# Reading substitutions in a minibinder against an ABC transporter permease

The target was an ABC transporter permease from Chryseobacterium, possibly just one domain of it.

Target sequence: MELKEDNIINIHHFLPHREPMLMADYILELTPENVITSFVITSDNIFVQNDQFVEAGLIEHSAQTSSSILGQSFFANPESNTKVIGFITNIKKIEIFGLPKVGDKIISKASLISQYENICNIFCETFLGEQLLIRTEISLFIQELKS

Starting binder: QDIDDDNLNYEGDIVLPIDFTEEGLMELAIEGLKLMKELMPQYLKFQKMSVEDIKKGSPEYYTLLDFAQSQKIKGIVKDHKKRLKQ

Backbone model:
């Protein structure tokens, strides 16, 4: 999977959230089962305390990264009358190894582990360079919306 | 157990209870607006917003839902860190 500058997608096309709750910037790679995102920590971010992006921010970033796997069907098929919205129901495991600071660019990689009916389980890891910052397993409830 | 202060290990699930009915989701968005007004006075858009302005399916609706949930997660993480320092 190769990413080029012109293949980078602004995540607001895949998530309905807006400021101040956008905690991911771009989708760098996207397949039916995998997503890679990037996010730059800015000083005005609501989860920044003393120049540091706190644990709750990393968890929110991980959840938004994981949710964007679902958004591809929502935005990639505009002819569909059916919308798909994912809601986070569980965070099954959290391991946080470090926190990024203002100015840092973090990269998250999420993979679809399993899906049974309306429940998706997604594994997500976030990096600063080669340093692993957080590892999570997140459960999403998928709801179809009919307009 | 003394662990590196930067490590947070969770065993078991953090369950985020959501009432997936239209009424339950709207109630959560309304709670999100209340919290946004209390905690984020700098965001004038939400300071001027009333409950009637929360339109189902709008960006504001989902933003407020997510904000409400994020505040619950923040509290859980804060409590967990206190236990690790004991």
């Amino acid at each position: 999977m190769e990413l080029k500058e012109d293949n980078i997608i602004n995540i607001h096309h895949f998530l309905p959230h807006r400021e101040p709750m956008l905690m991911a910037d771009y989708i760098l790679e996207l397949t039916p089962e995998n997503v890679i995102t990037s996010f730059v920590i800015t000083s005005d971010n609501i989860f920044v305390q003393n120049d540091q992006f706190v644990e709750a921010g990393l968890i929110e970033h991980s959840a938004q990264t994981s949710s964007s796997i679902l958004g591809q069907s929502f935005f990639a098929n505009p002819e569909s009358n059916t919308k798909v919205i994912g809601f986070i129901t569980n965070i099954k495991k959290i391991e946080i190894f470090g926190l990024p600071k203002v100015g840092d660019k973090i990269i998250s990689k999420a993979s679809l582990i399993s899906q049974y009916e309306n429940i998706c389980n997604i594994f997500c890891e976030t990096f600063l360079g080669e340093q692993l910052l957080i590892r999570t397993e997140i459960s999403l409830f998928i709801q179809e919306l009919k307009s | 157990q003394d662990i590196d202060d930067d490590n947070l290990n969770y065993e078991g699930d953090i369950v985020l209870p959501i009432d997936f009915t239209e009424e339950g989701l709207m109630e959560l968005a309304i709670e999100g607006l209340k919290l946004m007004k209390e905690l984020m006075p700098q965001y004038l858009k939400f300071q001027k917003m009333s409950v009637e302005d929360i339109k189902k399916g709008s960006p504001e609706y989902y933003t407020l839902l997510d904000f409400a949930q994020s505040q619950k997660i923040k509290g859980i993480v804060k409590d967990h860190k206190k236990r690790l320092k004991q």

All structures and binding outcomes here were computed, not measured.

## 1. D66S

D66S made predicted binding stronger. On the binder's third helix, Asp66 had hydrogen-bonded to target His17 and packed against His17 and Met21, but sat close to the negative Glu60. Serine hardly reached any of them, so relief from charge repulsion probably outweighed the lost contacts. The binder's N-terminal loop also rearranged, with Asn9 replacing Leu8 as a backbone partner of target Ile96. This variant became the current lead.

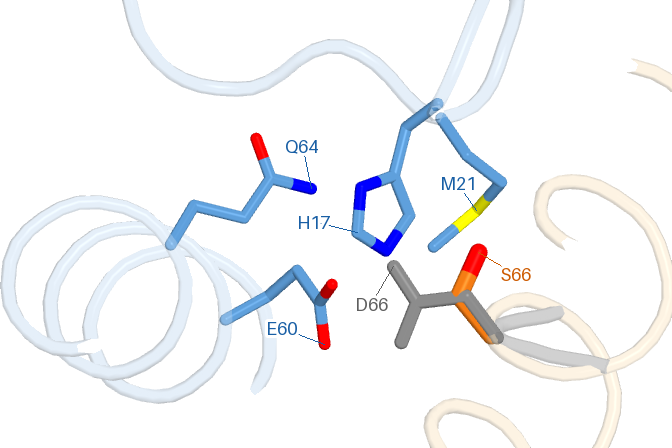
D66S, with the old side chain in gray, the new one in orange, and target His17, Met21, Glu60 and Gln64 in blue. Throughout, dashed lines are the polar contacts of just the one model drawn; the text counts only contacts that most of the models share.

## 2. P17K

The P17K variant was predicted to bind about as well as the current lead. Neither proline nor lysine at this binder loop position made steady contact with the target, so the added charge had no obvious partner. The substitution was not kept.

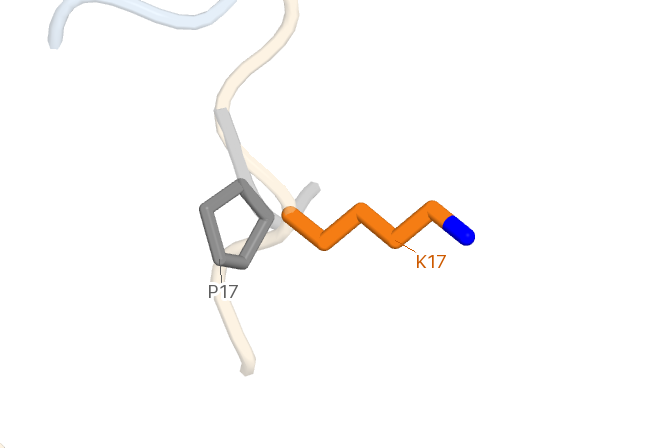
P17K, with no target residue near enough to be drawn.

## 3. Q69E

In the model, the Q69E variant engaged the target less strongly than the current lead. Gln69, on the binder's third helix, had hydrogen-bonded to the backbone of target Ile88. Glutamate also did so and even added packing there, so the contacts alone did not explain the drop. Burying a charge beside a hydrophobic strand may have been costly. Gln69 stayed.

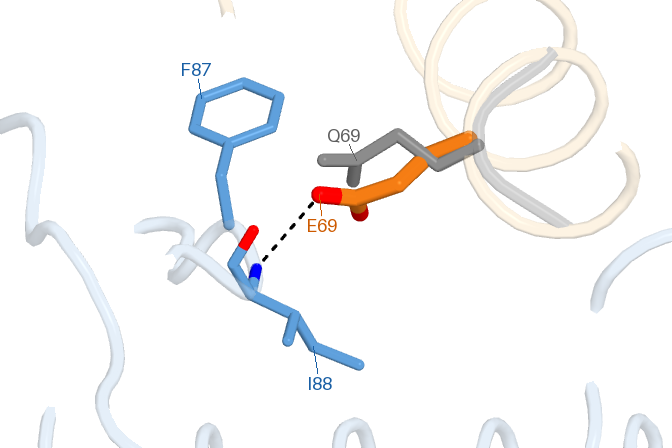
Q69E beside target Phe87 and Ile88.

## 4. L16Q

L16Q weakened predicted binding. Leu16, in the binder's strand, had paired through its backbone with target Thr89 while its side chain rested on Ile88. Glutamine preserved the pairing but lost the packing, suggesting that this spot needed a hydrophobic side chain as well. Leucine was retained.

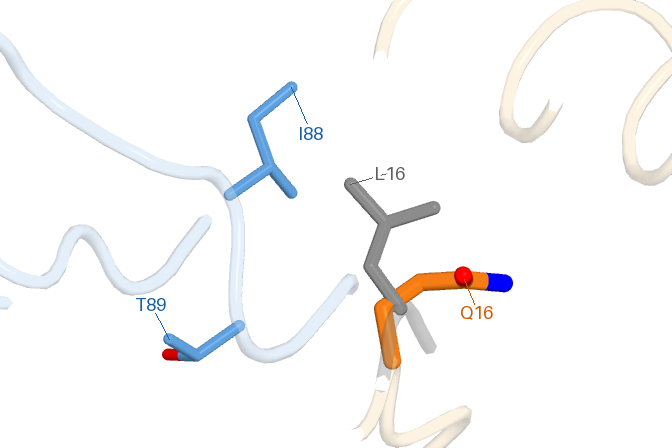
L16Q beside target Ile88 and Thr89.

## 5. I14F/M40Q/S70Y/I73M

For I14F/M40Q/S70Y/I73M, the modelled interface bound far worse. In the binder's strand, Phe14 kept the backbone bond to target Ile91 but lost the packing on Ile94. Loop residue Gln40 only grazed target Ile46, which methionine had covered. On the third helix, Tyr70 lost serine's contact with target Phe47, and Met73 held on to Ile59 but not Ile91. Thinner hydrophobic packing was a plausible cause, though no single substitution could be blamed. None was kept.

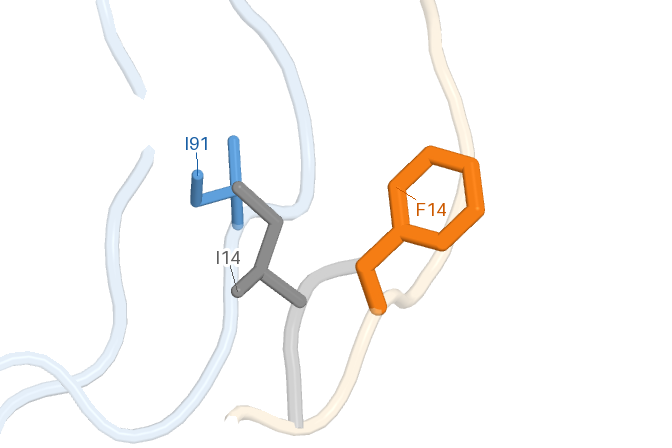
I14F near target Ile91, with the old binder overlaid on the new pose.

## 6. L8M/E11D/L16Q/K81Y

The L8M/E11D/L16Q/K81Y variant was predicted to engage the target far less strongly than the current lead. In the binder's N-terminal loop, Met8 gave up leucine's packing on target Glu95 and Phe97, while position 11 remained peripheral. Gln16 again lost target Ile88, and Tyr81 on the third helix removed a salt bridge to target Glu55. L16Q alone had cost less, so the other substitutions probably added to the damage. The set was dropped.

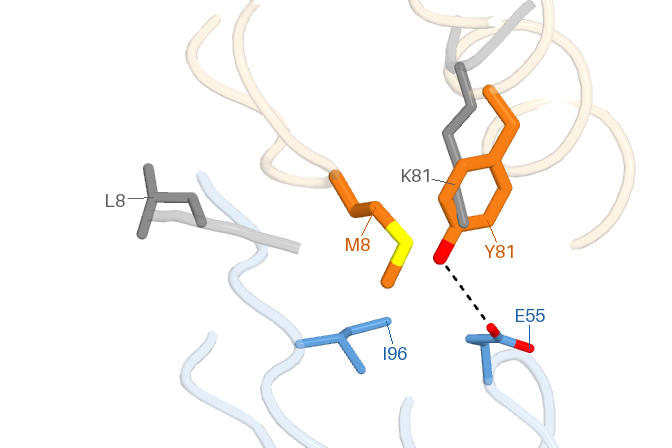
L8M and K81Y near target Glu55 and Ile96, with the old binder overlaid on the new pose.

## 7. N9L/L25F/Y43F/S66D

N9L/L25F/Y43F/S66D made computed binding weaker. Binder Leu9 traded asparagine's contacts with target Ile96 for packing on Glu95. Phe25, on the first helix, added target Phe141 to its Phe87 contact, and loop residue Phe43 added Ile46 to Pro20. Asp66 regained its hydrogen bond to target His17 but again sat near Glu60. That repulsion fitted the first variant's result, although it was not isolated here. The current lead stood.

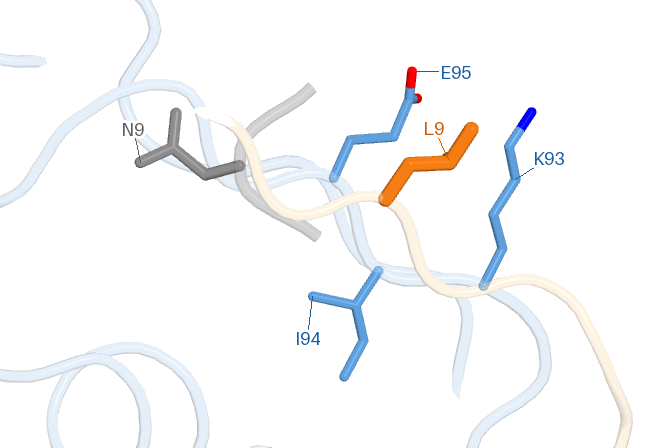
N9L near target Lys93, Ile94 and Glu95, with the old binder overlaid on the new pose.

## 8. L65I

With L65I, the predicted interface bound much as before. Both side chains packed from the binder's third helix onto target Phe87, which apparently accepted either hydrophobic shape. Leu65 stayed.

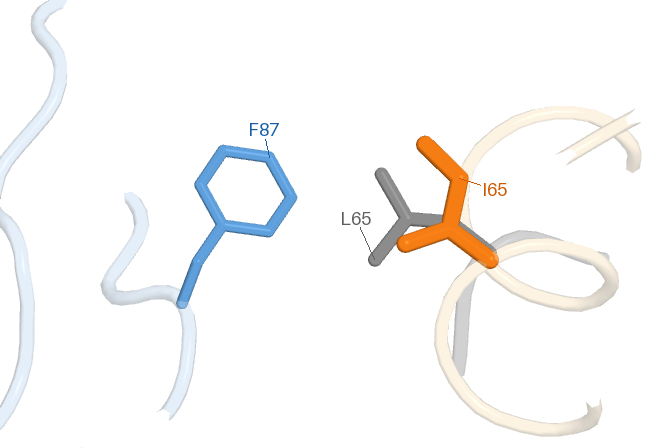
L65I against target Phe87.

## 9. S70N

The S70N variant was modelled as engaging the target far less strongly than the current lead. Asparagine kept serine's packing on target Phe47 and added hydrogen bonds to Glu60 and the Ala56 backbone, while the binder's N-terminal loop lost contacts with target Ile96 and Phe97. The local contacts did not account for so large a drop, a reminder that extra hydrogen bonds need not help. Serine was retained.

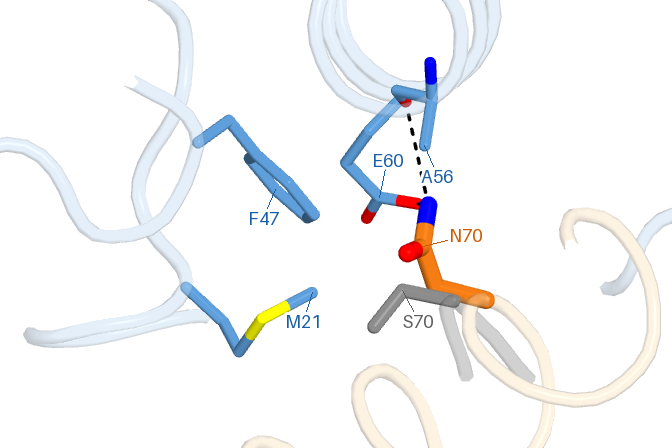
S70N among target Met21, Phe47, Ala56 and Glu60.

## 10. I14L/V15L/L16S/F46M

I14L/V15L/L16S/F46M made predicted binding far weaker. The binder shifted, and none of the four positions made steady contact. Its strand lost the backbone bonds to target Thr89 and Ile91, along with packing on Ile88 and Ile94. Val15 and the second helix's Phe46 had been only marginal contacts, so disruption of the strand at 14 and 16 seemed the likelier cause. Nothing was carried forward.

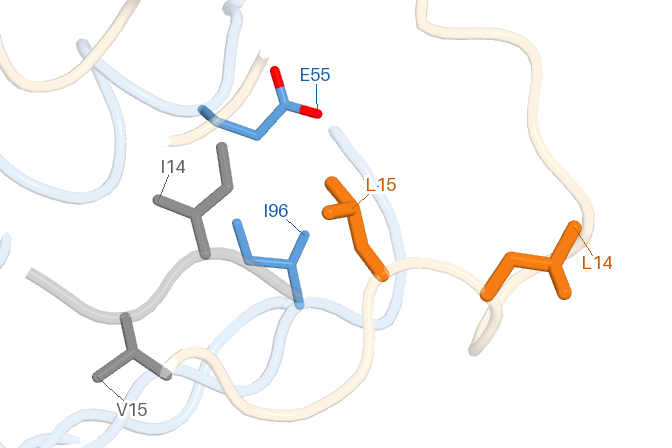
I14L and V15L near target Glu55 and Ile96, with the old binder overlaid on the new pose.

## 11. S70V

For S70V, the computed interface bound far worse. Valine on the binder's third helix kept the contact with target Phe47 and added Glu60, while the N-terminal loop rearranged and binder Tyr10 came off target Ile94. These contacts offered no clear reason for a loss this large. Ser70 stayed.

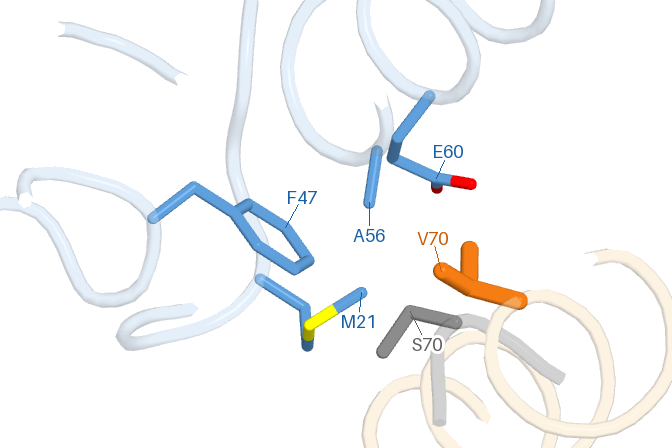
S70V among target Met21, Phe47, Ala56 and Glu60.

## 12. V15E/L16Q/Y62A/L65K

The V15E/L16Q/Y62A/L65K variant was predicted to engage the target far less strongly than the current lead. It could not be placed reliably, so its contacts were unknown. Binder Val15 had been peripheral, but Leu16 had packed on target Ile88, Tyr62 on Pro16, Ile85 and Phe87, and Leu65 on Phe87. Putting polar, small or charged residues there presumably stripped much of the hydrophobic interface. The set was discarded.

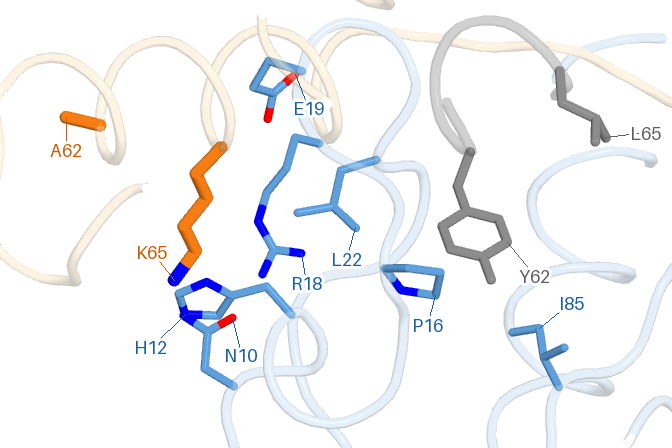
Y62A and L65K overlaid on the earlier design's pose, near target residues including Pro16, Arg18 and Ile85.

## 13. N7V

N7V left predicted binding about the same. In the binder's N-terminal loop, asparagine had only brushed target Phe97, and valine did little more around Ile96, Phe97 and Gly98. The position seemed too peripheral for added hydrophobicity to matter, and Asn7 stayed.

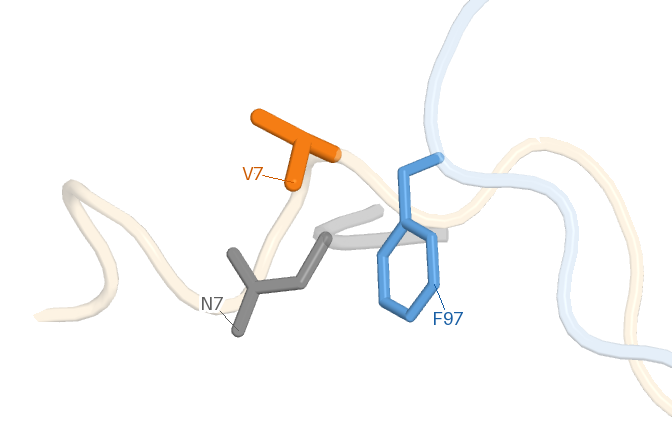
N7V near target Phe97.

## 14. P59M

For P59M, the modelled interface bound about as well as before. Proline, on the binder's third helix, had lightly touched target Pro16 and Arg18, whereas methionine packed on Arg18. A contact with a flexible arginine was probably worth little. The substitution was not adopted.

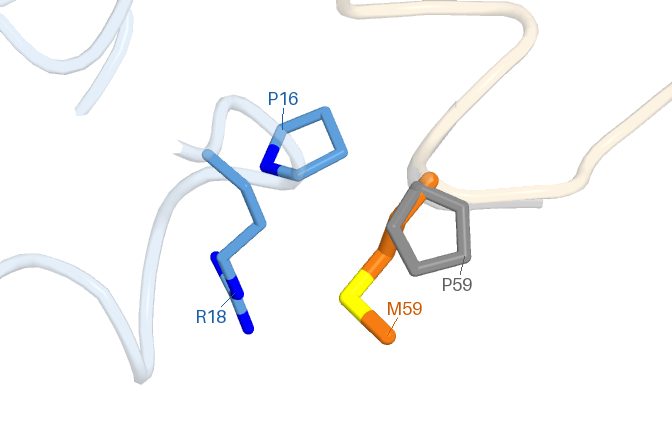
P59M near target Pro16 and Arg18.

## 15. Y10R/I14V/F46L/S66G

In the prediction, the Y10R/I14V/F46L/S66G variant engaged the target far less strongly than the current lead. The binder moved. Its Arg10 lost tyrosine's hold on target Ile94 and Ile96, Val14 lost Ile91 and Ile94, and Gly66 made no steady contact. Leu46 did pack on target Pro20. Losing two neighboring hydrophobic anchors may have released the binder's loop and strand, though neither was tested alone. None of the four was kept.

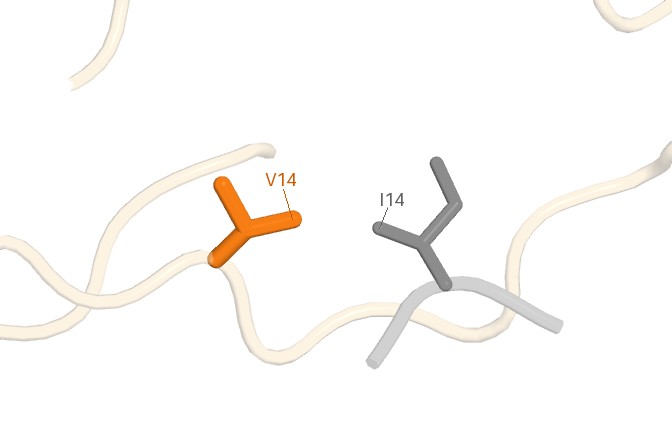
I14V, with the old binder overlaid on the new pose and no target residue near enough to be drawn.

## 16. N9R

N9R made little difference to predicted binding. Binder Asn9 had packed on target Ile96 and hydrogen-bonded to its backbone, whereas arginine merely skimmed it. Binder Ile14 gained packing on target Ile91, which may have compensated, or the loop contact may have been dispensable. Asn9 stayed.

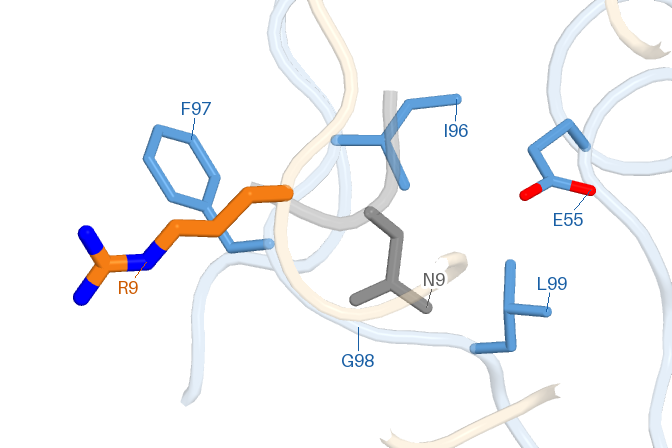
N9R near target Glu55, Ile96, Phe97, Gly98 and Leu99.

## 17. E11P/Y43H/T63N/S70I

For E11P/Y43H/T63N/S70I, the predicted interface bound better. In the binder's loops, Pro11 remained peripheral, and His43 added target Ile46 to its Pro20 contact. On the third helix, Asn63 kept threonine's hydrogen bond to the target Arg18 backbone and its packing on Met21. Ile70 extended from target Phe47 to Ala56, Ile59 and Glu60, and binder Leu8 moved onto the same target helix.

Fuller packing was a plausible explanation, but none of the four was isolated. The poor prediction for valine at 70 also showed that hydrophobicity there was not sufficient. All four were carried forward.

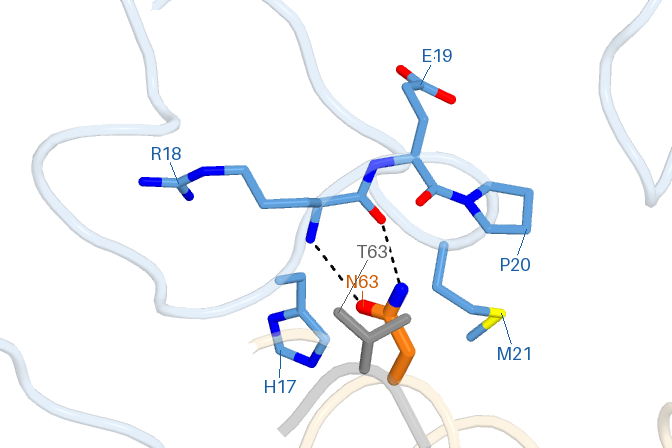
T63N beside target His17, Arg18, Glu19, Pro20 and Met21.

## What this target wants from a binder

The best design overall was E11P/Y43H/T63N/D66S/S70I, which had a confidently modelled interface and was predicted to bind far better than the starting binder.

Final binder: QDIDDDNLNYPGDIVLPIDFTEEGLMELAIEGLKLMKELMPQHLKFQKMSVEDIKKGSPEYYNLLSFAQIQKIKGIVKDHKKRLKQ

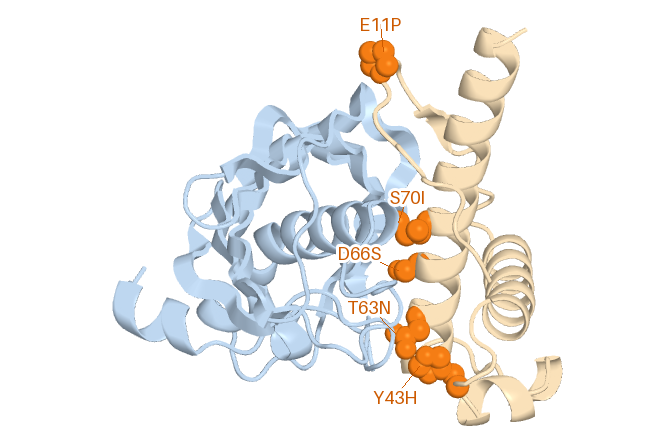
The final complex, with the target in pale blue, the binder in pale orange, and the side chains that differed from the start as orange spheres.

The predictions favored a binder strand paired with target Thr89 and Ile91, with hydrophobic side chains at 14 and 16 covering target Ile94 and Ile88. Every variant that altered either position fared worse, though only L16Q was tested alone. Target Phe87 was covered by binder Ile18, Phe20, Leu25 and Leu65, where isoleucine served equally well. Binder Tyr62 packed on target Pro16 and Ile85, while Met40, His43 and Phe67 gathered around target Ile46.

Along the binder's third helix, the models preferred neutral polar residues at 66 and 69: a small serine near target His17 and Glu60, and a glutamine bonded to the Ile88 backbone. Position 70 was sensitive, with asparagine and valine each predicted to bind far worse than serine, and isoleucine supported only in combination. The single substitutions at binder positions 7, 9, 17 and 59 mattered little.

The predictions argued against acidic side chains at 66 or 69, a polar one at 16, and removing several hydrophobic anchors at once.